Biochemist: Which surface of the Rhodococcus UdgX family uracil-DNA binding protein does this nanobody cover?

The target is: MVVHPGAQNHLPDTRDIVSLATAVAGCRGCDLYRAAEPAVFGAGPTSARILLVGDQPGDDDLDAESWAGFAEPFAGHAGRLLDDALAAAGIDRHDVYRTTAVKHVRFDRAGRRRIRKKPSGSQITACRPWLLAELAVVRPRVVVCLGATAAHSLLGADVRVAGRRGTILRLPEWLHVAGDPAVIVTIHPSAVLRAWTNQDDAFDSLVRDLRRAVGYAGETAPVSPADRCP

The starting nanobody, numbered sequentially rather than by an antibody scheme, is: QVQLQESGGGLVQAGGSLRLSCAASGNTPGIFIMGWYRQAPGKEREFVASINNFGSTLYADSVKGRFTISRDNAKNTVYLQMNSLKPEDTAVYYCAVAAALSPGGGITETYWGQGTQVTVSS

A model of the two together, with the target as the first chain:
């Protein structure tokens, strides 16, 4: 297993959202900064009750060039689909905080093309301090993990999206996240775009999971402690 | 596996309009995104507009309000209506599509057209 130094030493002394967003640009906590694409920090109101976590910057658009210059996560077609799902669930996209588990994109080059790769477990672990800092500032009532990378970051490597979607979970105690938000795991919007044979069902399922987030955002609700990892 | 046929480019005076078309053919379980990029001489290729299979659109800031992208799913064809053209819009315009290589959609590939020249004169 590759061990990275981690983002912990790159976090600023003052942990407000503006200071965090400024400091992430200098992060060398893992090897992804070497790809020459800038880090992309989370965006949204710090008063948001729902915080959405994706995998990494860029939305799996036509190719890596299509997300050049994005200032925030979910700015591509996966983000447009997510906006449609939020609207269908009765959520104003401007009322949620959006972020990613990993703040730099992972890709390899193949000639003139860049090929997007999923972040490794070690890269997820190395980048997690940024996500925890966002949780500490926003203090959401509900965290929605959009896909396996987000679930891995906050719930552990053994959590499977297919087995846990639609259930209410809690964060592991060792993360020390204040407020003990409800956690919902669901599919990433890029998976809905790519599920062309079952696309309507996948979209409706995403909307249903987001509607559960609305219910828990209005109040503190009991969650099952059975899915906490040590 | 996917072949792209572009048409509609040409020479036009500033303030004029052109409509680009790109028809996709070949074997694919599905085309998720269709769009347009452009490359002016001496510049990097830049995003212009794209549309997904739900009909949602994205535009580069430089073309918002002037260009309109649409698609006809029955014909697997994407259109770019370019109005109020400026000399700065002069470029080779490339059609691009993201298409599935597998029935489950987990494997995709981006296909590019050969490009069509758009020239906007003063």

Structural biologist: It covers helices bearing target H77, L81, L193, R194, Q199 and F203, and loops around L62 and W196. Every structure and effect here is predicted, and none rests on a binding measurement.

Biochemist: What does F54A do in the binder's CDR2?

Structural biologist: F54 lies against target L81, V192, L193, Q199 and F203. With alanine, predicted binding is far weaker than at the start. No reliable pose emerges, probably because a methyl group cannot fill this largely hydrophobic patch.

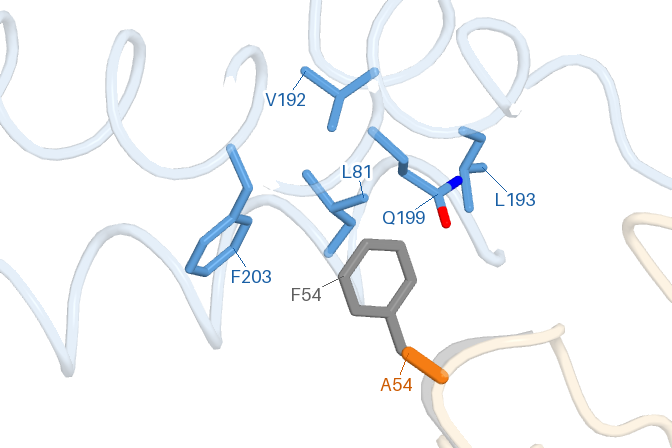
F54A on the earlier pose, with the old side chain gray, the new one orange, and target L81, V192, L193, Q199 and F203 blue. These views use one predicted model apiece and draw its polar contacts as dashes; the text goes by what most predictions agree on, which may be fewer bonds.

Biochemist: And G105N, in CDR3?

Structural biologist: G105 only grazes target R194 and W196. Predicted affinity rises, making this the best design so far. N105 has no stable target contact, so the effect may be indirect: binder A100 replaces T108 against R194, while binder T110 leaves target L62.

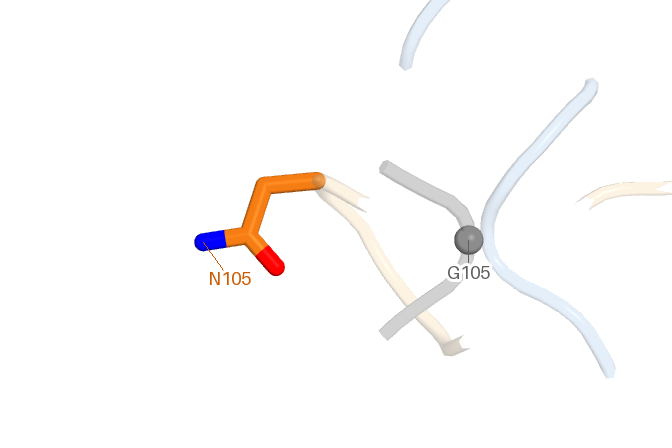
G105N, with the old binder laid onto the new pose.

Biochemist: With N105 carried forward, what about G35D in CDR1?

Structural biologist: G35 has marginal contact with target L62. The mutation is predicted to weaken binding and is dropped. D35 rests on L62, but binder I33 loses that contact. A carboxylate is probably a poor substitute for isoleucine beside a leucine.

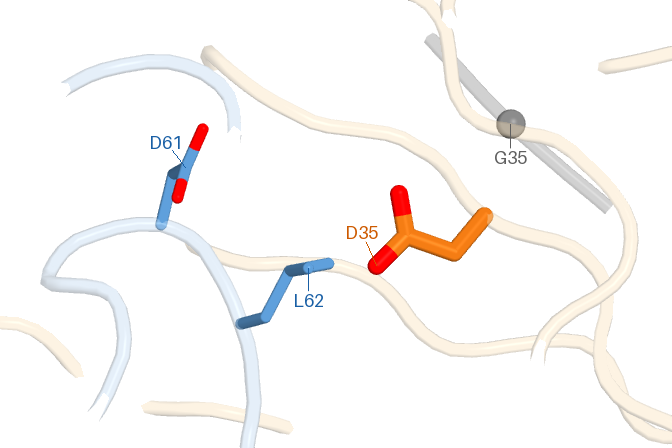
G35D beside target D61 and L62.

Biochemist: How does G30H fare in the same loop?

Structural biologist: G30 just brushes target W196. By the model, this design is far less likely to bind, so glycine stays. The complex cannot be placed with confidence; perhaps histidine lacks room, or the loop needs glycine's backbone freedom.

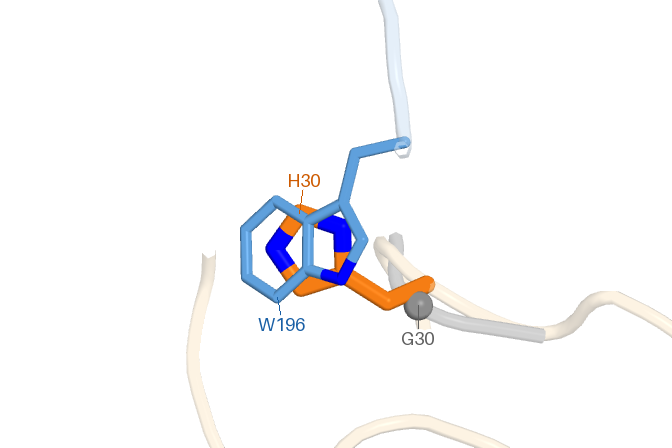
G30H on the earlier pose, near target W196.

Biochemist: And next door, P29D?

Structural biologist: P29 sits against target W196. Predicted affinity falls sharply, and proline is retained. The nanobody adopts a different pose, with D29 only skimming target A36. Aspartate likely sacrifices both proline's rigidity and its nonpolar fit against tryptophan.

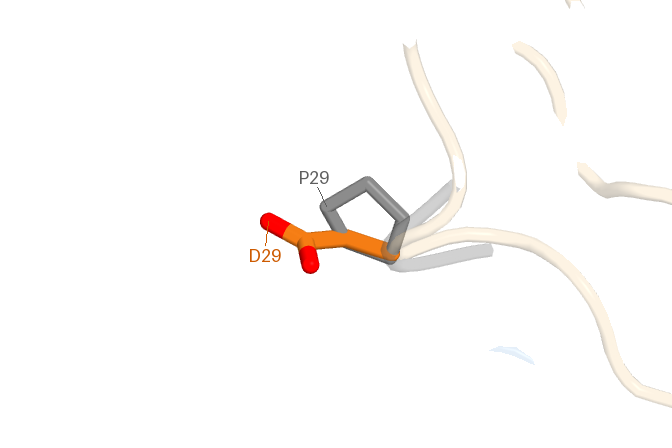
P29D, with the old binder laid onto the new pose.

Biochemist: What happens with N52K in CDR2?

Structural biologist: N52 hydrogen-bonds to target H77 and nestles against it and L193. Lysine is predicted to weaken binding greatly and is not kept. There is no dependable pose, but a long, charged side chain plausibly crowds this site.

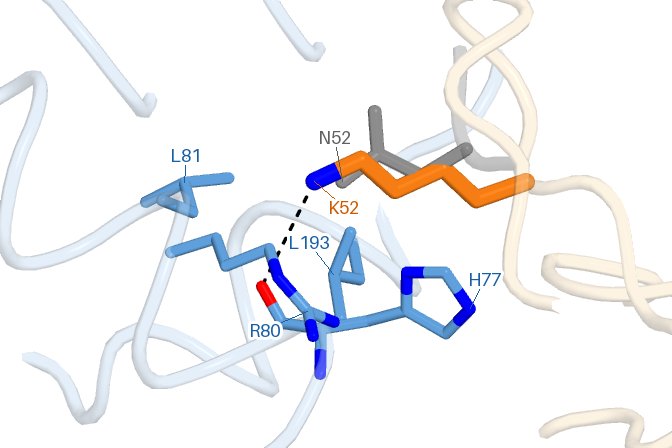
N52K among target H77, R80, L81 and L193.

Biochemist: What about A96Q, at the base of CDR3?

Structural biologist: A96 lightly touches target L62. Predicted binding is essentially unchanged, so alanine remains. Q96 hydrogen-bonds to target D63, while binder Y37 loses target S66; the gain and loss may cancel.

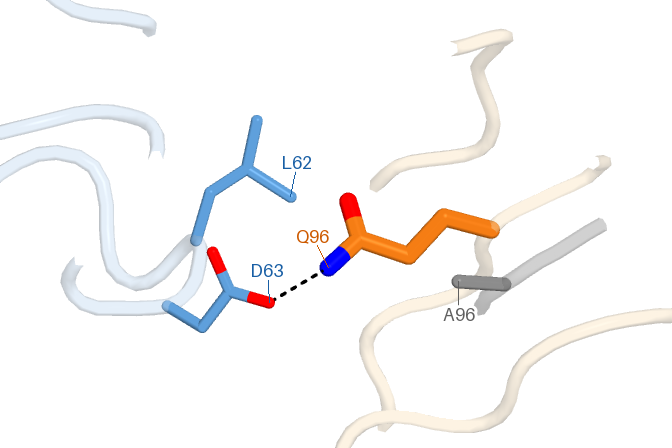
A96Q with target L62 and D63.

Biochemist: And N53I, back in CDR2?

Structural biologist: N53 lies against target Q199 and hydrogen-bonds to it. Predicted binding is much weaker, so asparagine stays. I53 hardly reaches Q199, and binder A100 loses target R194, although binder T110 regains target L62. The likely cost is the hydrogen bond, which isoleucine's side chain cannot make.

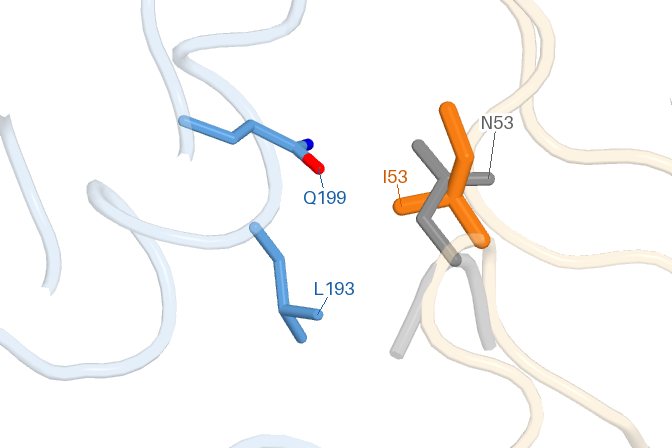
N53I near target L193 and Q199.

Biochemist: What does S102T do in CDR3?

Structural biologist: S102 is at the fringe of target R194 and W196. The mutation is predicted to strengthen binding and joins N105 in the best design so far. T102 remains just as peripheral, but binder T108 gains a hydrogen bond to R194. The branched side chain may favor a loop shape that permits it.

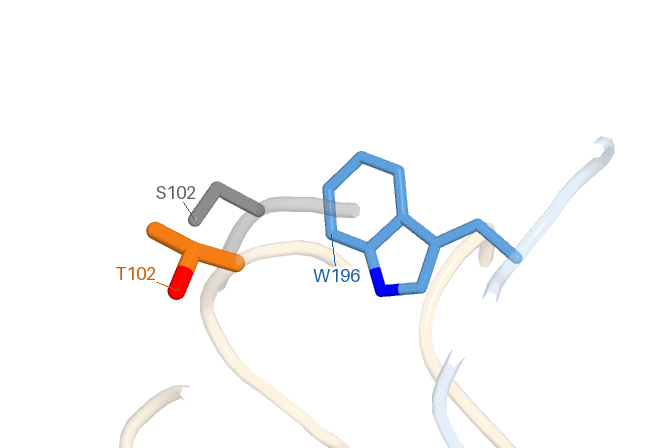
S102T near target W196.

Biochemist: How about S50R in CDR2?

Structural biologist: S50 hydrogen-bonds to target H77. Predicted affinity falls steeply, and serine is kept. No trustworthy pose results; arginine is probably too large for a spot where a small hydroxyl meets the histidine.

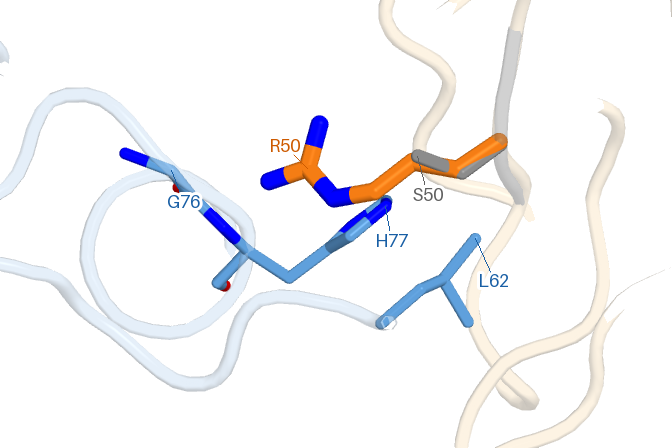
S50R on the earlier pose, with target L62, G76 and H77.

Biochemist: And G104T in CDR3?

Structural biologist: G104 shares a backbone-to-backbone hydrogen bond with target R194. This design is less likely to bind, by the model, so glycine remains. T104 holds no lasting contact, and binder N53 loses its bond to the target's L193 backbone while settling against Q199. Threonine may disfavor the backbone shape needed to reach R194.

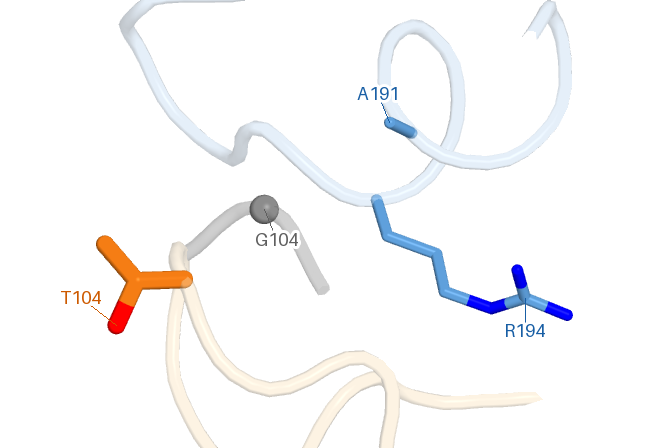
G104T with target A191 and R194.

Biochemist: What does N52S do?

Structural biologist: It removes the asparagine that bonds to target H77 and touches L193. Predicted binding is stronger, and S52 enters the best design so far. Serine rests against H77, and binder S56 now hydrogen-bonds to that histidine through backbone and side chain. Binder F54 trades target V192 and L193 for D84, and binder L58 leaves target R80. The smaller residue seems to let CDR2 resettle around H77.

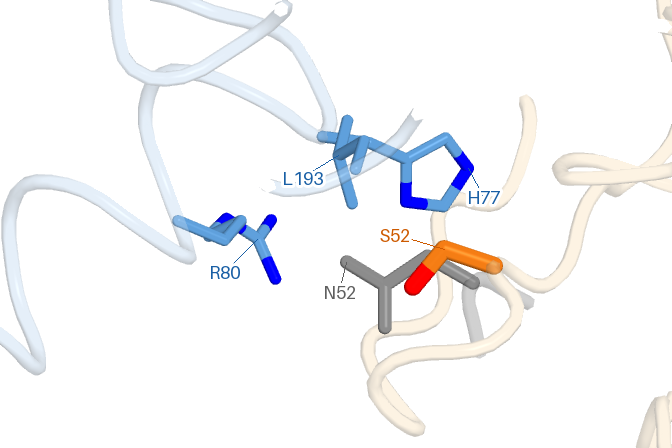
N52S among target H77, R80 and L193.

Biochemist: What if N105G restores the original glycine?

Structural biologist: N105 now grazes target R194. Predicted affinity holds about level, so asparagine stays. G105 grazes R194 too, while binder R45 loses its salt bridge to target E65, and binder A100 its backbone bond to target W196. The contacts don't explain the tie; asparagine may matter less with T102 and S52 present.

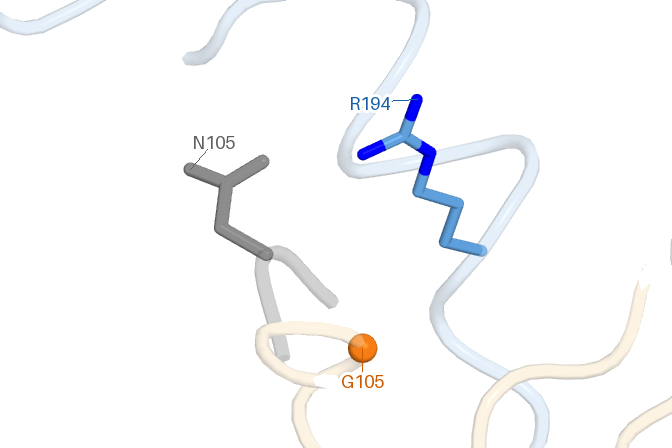
N105G near target R194, with the old binder laid onto the new pose.

Biochemist: And S52F?

Structural biologist: S52 leans on target H77. With phenylalanine, predicted binding is far weaker, and the mutation is discarded. The ring reaches target H77, L81, L193 and Q199, but binder F54 loses target D84, binder N53 loses its bond to the L193 backbone, and the R45 salt bridge breaks. As with lysine, bulk here probably displaces useful neighbors.

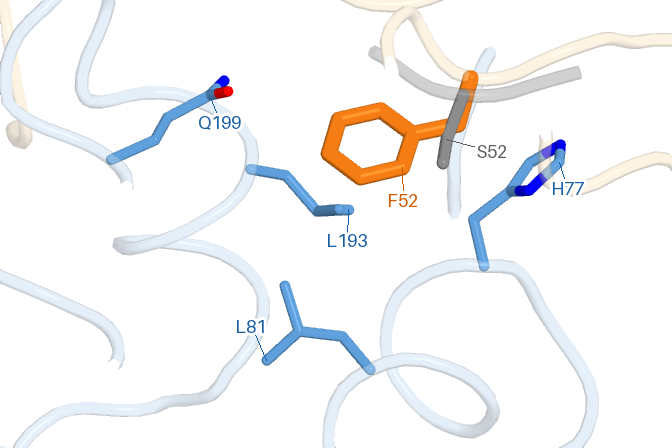
S52F among target H77, L81, L193 and Q199.

Biochemist: Which design is best overall?

Structural biologist: The one carrying N52S, S102T and G105N. Its predicted binding is far stronger than the starting nanobody's, and its interface is modelled with confidence.

Its sequence is: QVQLQESGGGLVQAGGSLRLSCAASGNTPGIFIMGWYRQAPGKEREFVASISNFGSTLYADSVKGRFTISRDNAKNTVYLQMNSLKPEDTAVYYCAVAAALTPGNGITETYWGQGTQVTVSS

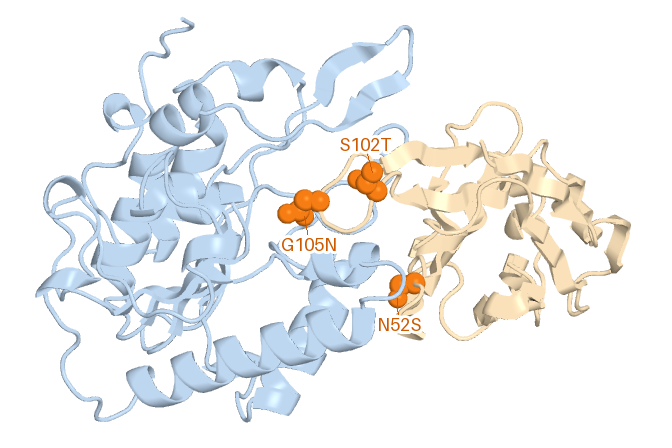
The whole final complex, with the target pale blue, the binder pale orange, and the N52S, S102T and G105N side chains as orange spheres.

Biochemist: So what does this target want from a binder?

Structural biologist: The predictions favor a CDR2 with small polar residues, S50 and S52, around target H77, supported by binder S56. Beside them, they favor a hydrogen-bonding N53 for target Q199 and a large aromatic F54 against target L81 and F203.

Near target R194 and W196, they favor keeping the binder's P29, G30 and G104, probably in part for loop shape. Binder T102 appears to help indirectly, while the benefit of N105 seems to depend on the other mutations.

They argue against bulk at binder positions 30, 50 and 52, aspartate at 29 or 35, a hydrophobic replacement at 53, and stripping the ring from 54. A side chain that touches more of the target can still lower predicted affinity when its neighbors lose their hold.